The nanobody covered a largely hydrophobic surface of Streptomyces 3-hydroxyisobutyrate dehydrogenase, formed by aliphatic side chains on several strands, a neighbouring helix and loops bearing a few charged residues. All structures and binding effects were predicted computationally, and none was measured.

Target sequence: MSGTNRTPSSGQARPVVAVLGTGTMGEAMARNIAAAGVGLRAWNRNRAAAEPLVDAGAAVCDTPAEACQGADIVLTALSNEKVVADVMDQARDGLGGHTVWVQTCTVSPDGSRRLAELATRLNVAYVEAPLLGTKEPAVAGTLTILAASPPAGG

Starting nanobody sequence: EVQLVESGGGVVQPGGSLRLSCAASGFDMRISITYWYRQAAGIERELIARIFIGGYTDRVDSVKGRFTISRDNSENTMYLQMNSLRAEDTGLYYCAYLDLNIAAPDVPLIWGQGTLVTVSS

Co-folded model of the target and the binder:
Amino acid sequence: MSGTNRTPSSGQARPVVAVLGTGTMGEAMARNIAAAGVGLRAWNRNRAAAEPLVDAGAAVCDTPAEACQGADIVLTALSNEKVVADVMDQARDGLGGHTVWVQTCTVSPDGSRRLAELATRLNVAYVEAPLLGTKEPAVAGTLTILAASPPAGG
Amino acid sequence: EVQLVESGGGVVQPGGSLRLSCAASGFDMRISITYWYRQAAGIERELIARIFIGGYTDRVDSVKGRFTISRDNSENTMYLQMNSLRAEDTGLYYCAYLDLNIAAPDVPLIWGQGTLVTVSS
């Protein structure tokens, strides 16, 4: 009997990563994700910049919330703190309570604090990974954000 | 380096039970999303269960009520309790973890070697 994993429930057939922002670096990260066999959903304000990812197997979405539906990880590869905050507010209705937000653009220390506060309001775990390509992500901040996340089951 | 080692596979009759273990080293399961997959002969690997950073678990419909995923943080080990096993559950069972450094040239999913489960009378 083959599985019944084709539904969009929380029991998806593979891990899914949503990439919000498909400029040069965002596109490169998205292609690495797809090459690893991870499900890829992509969004960019200018849709034309996300369209090439269809050839990598991405679902190119019309809104940030649509891109985030069913994603285990939401990766933001956007230009600055204000853009990141605005896009994540637009993503709100698509975020699951167990989703991990990986934020990659460089922000000031005050910007990091503001985005961590936003993650709390959005009920998602938050990881800063400002390094593009070669360095390990800064995972240490996620323990504080995890303590603010909903209880297991929520 | 990061390693995942599965164990607990074996041969069991239909209706039987097995408990699989996935011992992790090189990362902390409490701050990662980790997964159980299975692969039957001639079929792509399928995700069957996962445990999220906050401890929430999820399973596909085909194993709900029969399989339970859990984690022992003190041993950095994830488990899959499989009850009421059926012939269709036969396959290689893998654990996997999603590497949060997903922009790196390495593969984002880190896999164990697999443990074989055979359900036959």
């Amino acid at each position: 009997m083959s599985g019944t994993n084709r539904t969009p429930s929380s029991g998806q057939a593979r891990p899914v990563v949503a990439v919000l922002g498909t400029g040069t670096m965002g596109e490169a990260m998205a292609r690495n994700i797809a090459a690893a066999g991870v499900g890829l959903r992509a969004w960019n304000r200018n849709r034309a910049a996300a369209e090439p990812l269809v050839d990598a197997g991405a679902a190119v979405c019309d809104t940030p919330a649509e891109a985030c539906q069913g994603a285990d990880i939401v990766l933001t590869a956007l230009s600055n703190e204000k853009v990141v905050a605005d896009v994540m507010d637009q993503a709100r209705d698509g975020l699951g309570g167990h989703t991990v937000w990986v934020q990659t653009c460089t922000v000031s220390p005050d910007g990091s604090r503001r985005l961590a506060e936003l993650a709390t309001r959005l009920n998602v775990a938050y990881v800063e990974a400002p390094l593009l390509g070669t360095k390990e992500p800064a995972v240490a901040g996620t323990l504080t954000i995890l303590a603010a996340s909903p209880p297991a089951g929520g | 380096e990061v390693q995942l080692v599965e164990s607990g596979g074996g041969v069991v009759q239909p209706g039987g039970s097995l408990r699989l273990s996935c011992a992790a080293s090189g990362f902390d399961m409490r701050i990662s999303i980790t997964y159980w997959y299975r692969q039957a002969a001639g079929i792509e690997r399928e995700l069957i269960a996962r445990i999220f950073i906050g401890g929430y678990t999820d399973r596909v419909d085909s194993v709900k009520g029969r399989f339970t995923i859990s984690r022992d943080n003190s041993e950095n080990t994830m488990y899959l309790q499989m009850n009421s096993l059926r012939a269709e559950d036969t396959g290689l069972y893998y654990c996997a973890y999603l590497d949060l450094n997903i922009a790196a040239p390495d593969v984002p999913l880190i896999w164990g070697q697999g443990t074989l489960v055979t359900v036959s009378s």

Numbering ran sequentially along each chain, without an antibody scheme. Each design was built on and compared with the reference, the best design up to that point.

With proline in place of Ile53 in CDR2, predicted affinity rose sharply. Isoleucine had rested on target Val100 and Leu146, whereas proline kept only Val100. The pose shifted, and binder Tyr37 left target Pro15. These losses did not explain the gain, although proline may have favored a useful loop shape. This design became the reference.

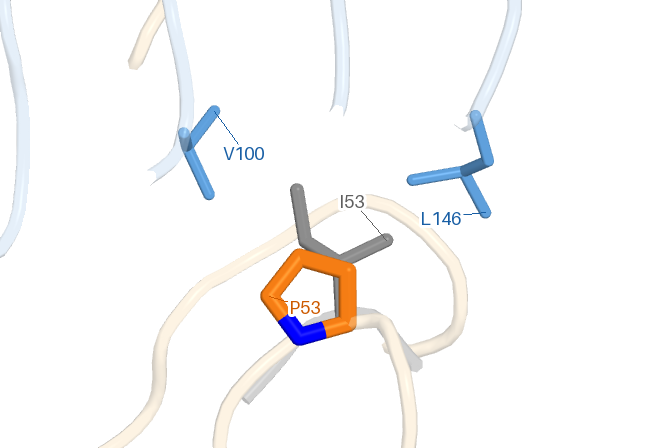
Proline (orange) in place of binder Ile53 (gray), with target Val100 and Leu146 (blue). Here and below, any dashes link polar atoms that lie close in one sampled model; only those that persist from model to model count as bonds in the text.

Glycine in place of Tyr56 lowered predicted affinity. The tyrosine ring had lain against target His98, which glycine scarcely reached in the shifted pose, suggesting that a side chain was useful here.

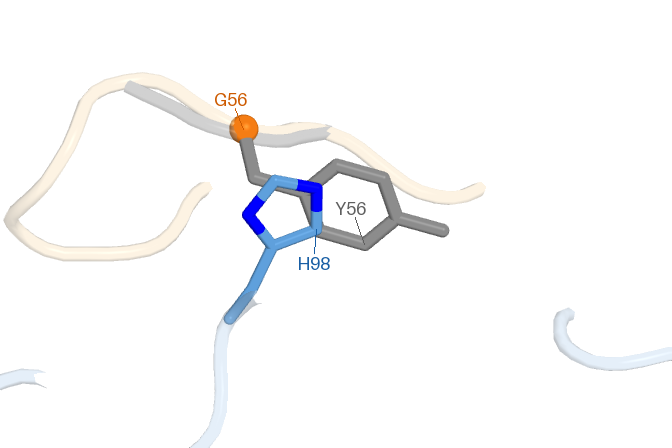
Glycine in place of Tyr56 beside target His98, with the old binder overlaid on the new pose.

Phenylalanine in place of Tyr35 in CDR1 had a strongly negative predicted effect. Tyrosine had contacted target Pro15 and hydrogen-bonded to target Asp72. The variant could not be placed reliably, but because only the hydroxyl had been removed, loss of that bond was the likely cause.

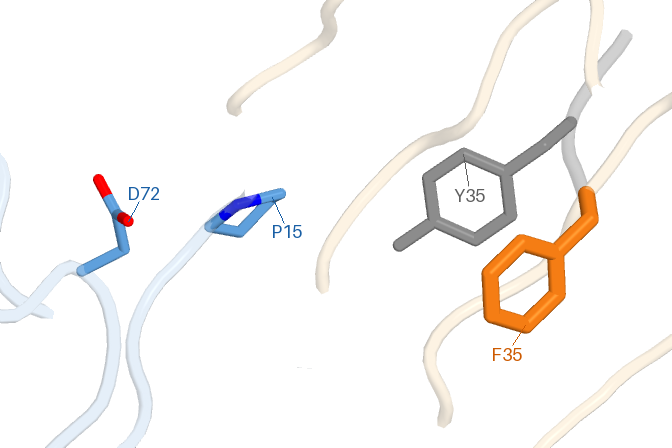
Phenylalanine in place of Tyr35, with target Pro15 and Asp72.

A design with lysine in place of binder Ile33 and valine in place of Asn101 was predicted to bind far more weakly. The isoleucine had sat against target Asp72, Ile73 and Val100, while the asparagine had only grazed target Pro137. No dependable pose emerged. Lysine may have suited the partly hydrophobic site poorly, but the two effects were not separated.

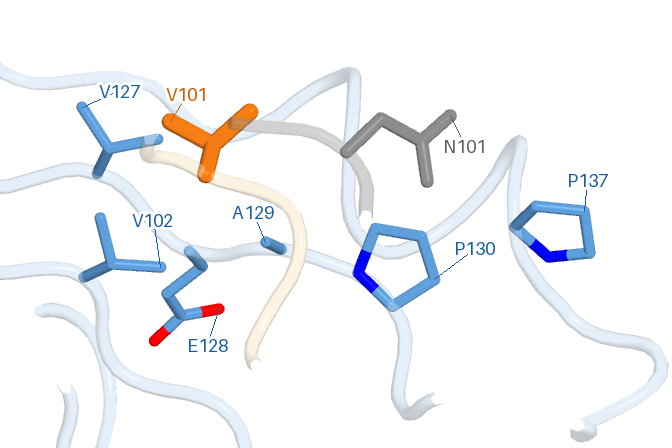
Valine in place of Asn101, overlaid on the earlier pose, with target Ala129, Pro130 and Pro137.

Tyrosine in place of Arg50, isoleucine in place of Leu98, lysine in place of Ala103 and asparagine in place of Leu109 together reduced predicted affinity greatly. Arginine had formed a salt bridge with target Asp72, the leucines had met target Ile73 and Val38, and alanine had made only glancing contact. Losing the bridge or the nonpolar packing could have been costly, though the new pose was too uncertain to tell.

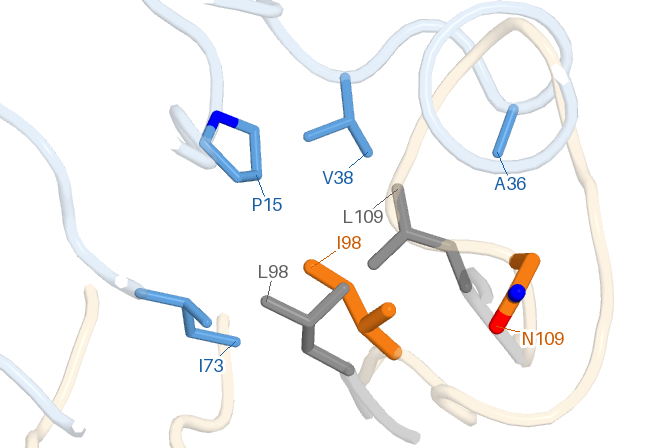
Isoleucine in place of Leu98 and asparagine in place of Leu109, overlaid on the earlier pose, with target Val38 and Ile73.

Predicted affinity fell with lysine in place of Phe52. The ring had leaned on target Asp72 and His98; lysine kept the histidine contact and formed a salt bridge with the aspartate as the pose shifted. The added charge pair apparently did not compensate for the aromatic surface.

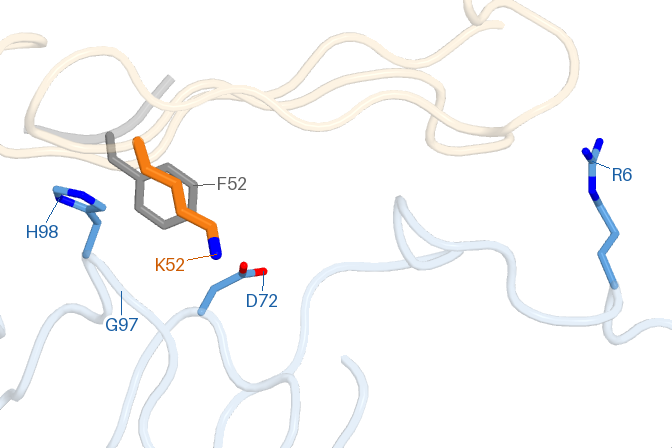
Lysine in place of Phe52, with target Asp72 and His98.

The predicted effect of glutamate in place of binder Ile33, threonine in place of Pro53, leucine in place of Ala103 and threonine in place of Val107 was strongly negative. The nanobody adopted a different pose: its residues 33 and 53 left target Val100 and hydrogen-bonded to target Glu128, its Leu103 met target Gly141 and Thr142, and its residue 107 left target Ala36. The new contacts seemed a poor exchange for the original packing, although no single replacement could be blamed.

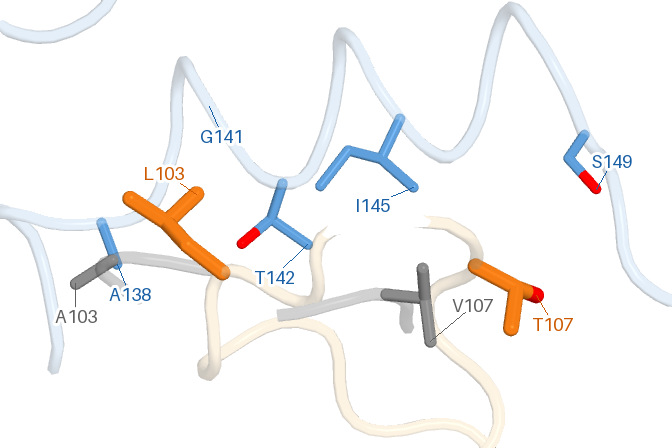
Leucine in place of Ala103 and threonine in place of Val107 near target Gly141, Thr142 and Ile145, with the old binder overlaid on the new pose.

With phenylalanine in place of Leu100 and glutamine in place of Pro105, both in CDR3, the nanobody was predicted to bind more tightly. Leucine had touched target Ile73 and Val102, and in a shifted pose the larger ring also reached target Ile33 and Leu75. Glutamine made no persistent contact. Fuller coverage of this hydrophobic patch was a plausible explanation, though not tested alone, and both replacements entered the reference.

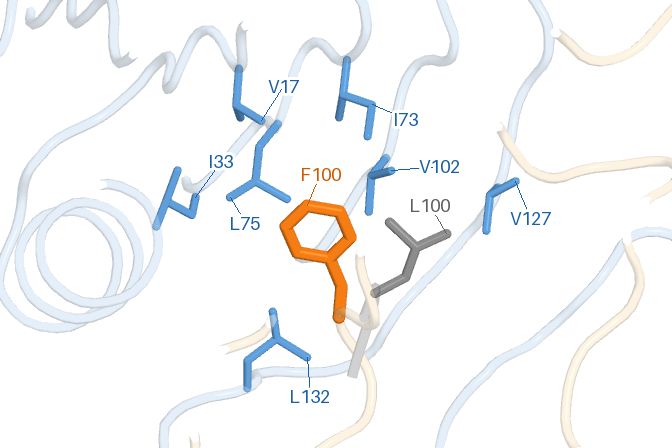
Phenylalanine in place of Leu100, with target Ile33, Ile73, Leu75 and Val102.

Valine in place of Phe100 weakened predicted binding. The pose shifted, and of the ring's partners only target Val102 remained in contact with this position, suggesting that valine was too short to span the patch.

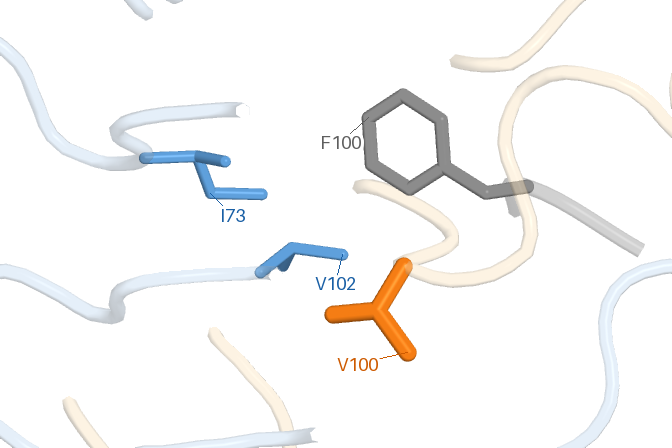
Valine in place of Phe100 near target Ile73 and Val102, with the old binder overlaid on the new pose.

Tyrosine in place of Phe52, asparagine in place of Arg59, phenylalanine in place of Leu98 and aspartate in place of Asn101 raised predicted affinity. Binder Tyr52 preserved the ring contacts and added a hydrogen bond to target Asp72. Binder Phe98 extended beyond target Ile73 to the target's nonpolar Pro15, Val17 and Val38. Binder residue 59 had no lasting contact, and residue 101 only skimmed the surface. Either ring may have contributed, and all four replacements were carried forward.

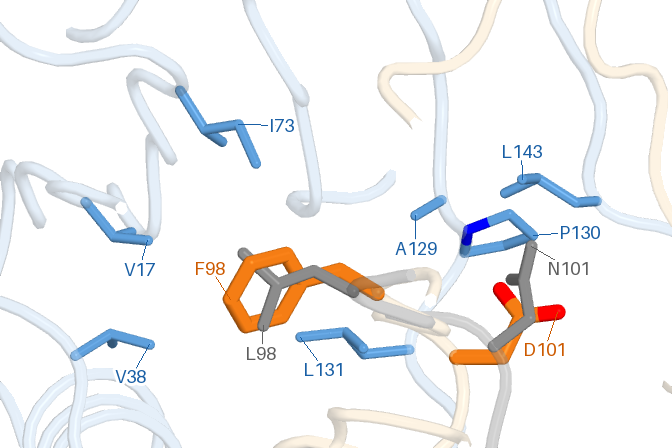
Aspartate in place of Asn101 and phenylalanine in place of Leu98, with target Val17, Val38, Ile73 and Ala129.

Combining phenylalanine in place of Tyr35 with glutamate in place of Ala103 made predicted affinity fall steeply. Binder Phe35 retained target Pro15 but could not hydrogen-bond to target Asp72. Alanine's contact with target Met29 and its backbone hydrogen bond to target Asn32 also disappeared as the pose shifted. The missing hydroxyl had been damaging alone, so glutamate's share remained unclear.

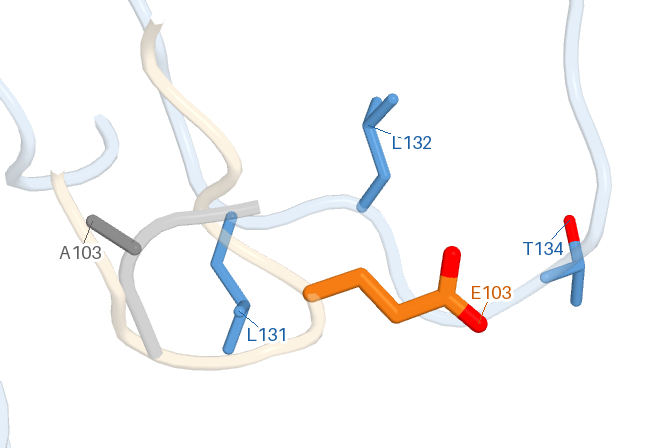
Glutamate in place of Ala103 near target Leu131 and Thr134, with the old binder overlaid on the new pose.

Proline in place of Phe100 had a large negative predicted effect. No reliable complex was obtained, but proline probably could not cover the hydrophobic patch beneath the ring and may also have distorted CDR3.

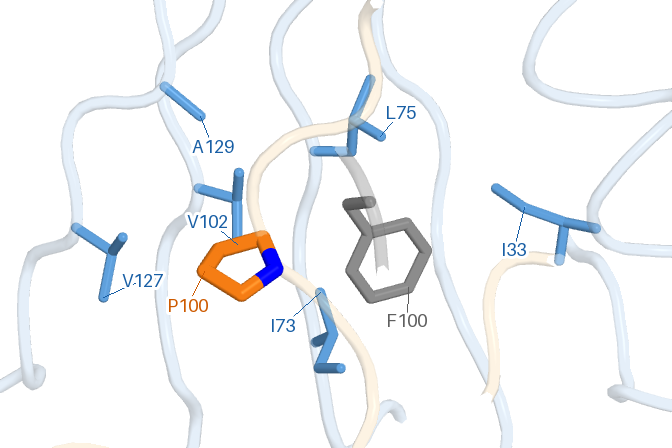
Proline in place of Phe100, with target Ile33, Ile73, Leu75 and Val102.

Leucine in place of Tyr56 left predicted affinity essentially unchanged, and the reference was retained. Unlike glycine, leucine maintained the contact with target His98, which suggested that bulk mattered more here than aromaticity.

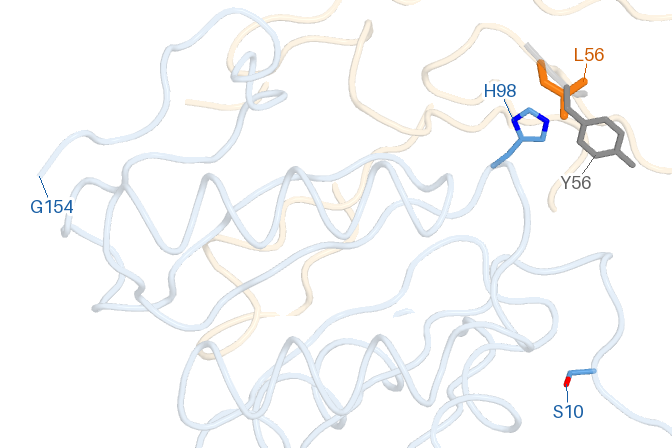
Leucine in place of Tyr56, with target His98.

A design with asparagine in place of Tyr52, serine in place of Gly54, methionine in place of Gly55 and serine in place of Phe100 was predicted to bind much more weakly. Its pose was unresolved. The glycines had made no consistent target contact, whereas both rings had, so exchanging the rings for small polar groups was a plausible but unisolated cause.

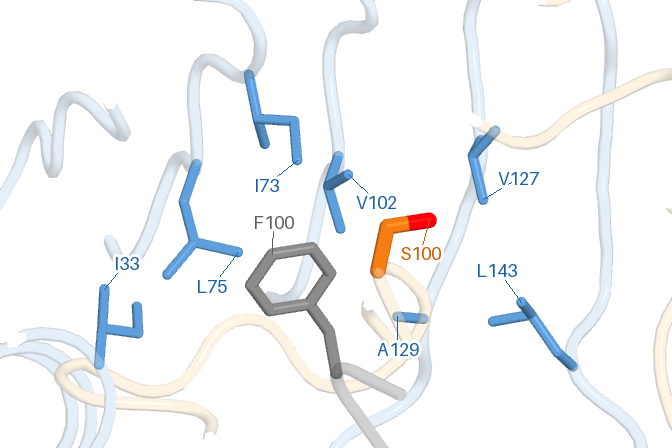
Serine in place of Phe100, overlaid on the earlier pose, with target Ile33, Ile73, Leu75 and Val102.

With isoleucine in place of Pro53, restoring the starting residue, predicted affinity dropped sharply. Proline had contacted target Val100 and Ala125, while isoleucine met only the valine. This small difference hardly explained so large an effect, which again hinted at a role for proline's constrained backbone.

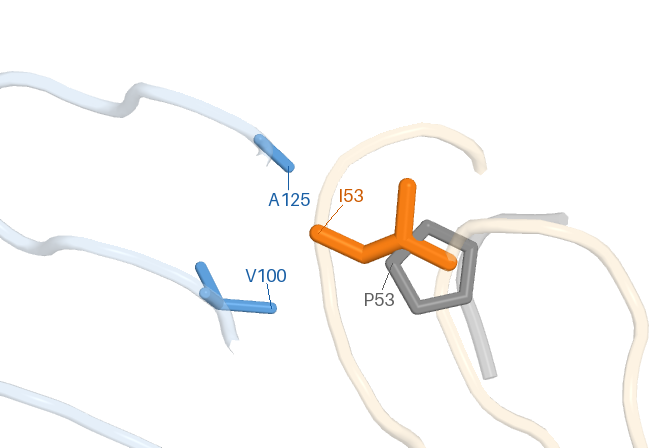
Isoleucine in place of Pro53 near target Val100 and Ala125, with the old binder overlaid on the new pose.

Phenylalanine in place of Ile31, leucine in place of Arg50 and histidine in place of both Gln105 and Pro108 greatly lowered predicted affinity. In the shifted pose, these positions respectively lost packing on target Ile145, the salt bridge to target Asp72, a hydrogen bond to the backbone of target Thr134, and packing on target Asn32 and Ile33. New contacts, including binder His105 against target Met25, apparently did not offset the combined losses.

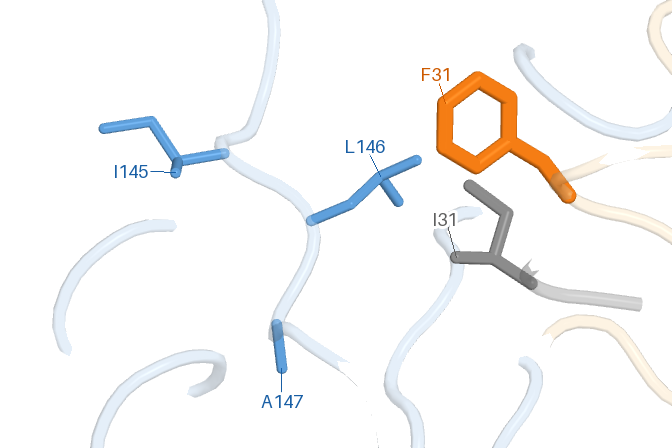
Phenylalanine in place of Ile31, with target Ile145, Leu146 and Ala147.

The best design overall differed from the start by Tyr52, Pro53, Asn59, Phe98, Phe100, Asp101 and Gln105. It was predicted to bind far more tightly, with a confidently modelled interface.

Final nanobody sequence: EVQLVESGGGVVQPGGSLRLSCAASGFDMRISITYWYRQAAGIERELIARIYPGGYTDNVDSVKGRFTISRDNSENTMYLQMNSLRAEDTGLYYCAYFDFDIAAQDVPLIWGQGTLVTVSS

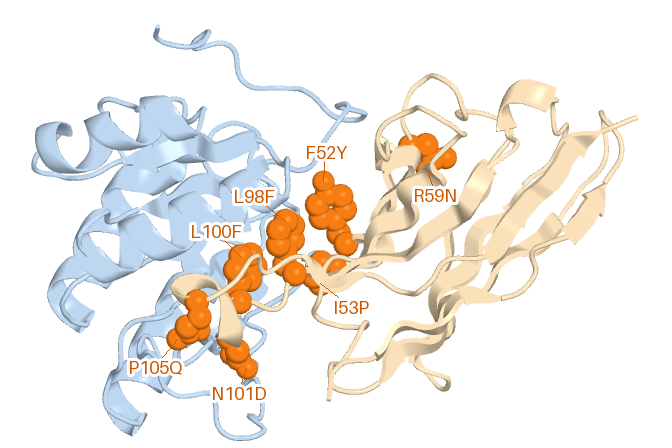
The final complex, with the target in pale blue, the binder in pale orange and side chains differing from the start as orange spheres.

For this target, the predictions favored large hydrophobic side chains in CDR3: Phe100 over target Ile33, Ile73, Leu75 and Val102, and probably Phe98 over target Pro15, Val17 and Val38. They also favored surrounding target Asp72 with polar partners, most clearly the hydroxyl of binder Tyr35, with binder Arg50 and the hydroxyl of Tyr52 supported only by combined replacements. Nearby, the preferred binder had an aromatic ring at 52, proline at 53, a bulky side chain at 56 and, less certainly, a nonpolar one at 33. The changes to avoid were removing the hydroxyl at 35 or placing lysine at 52, isoleucine at 53, glycine at 56, or valine or proline at 100.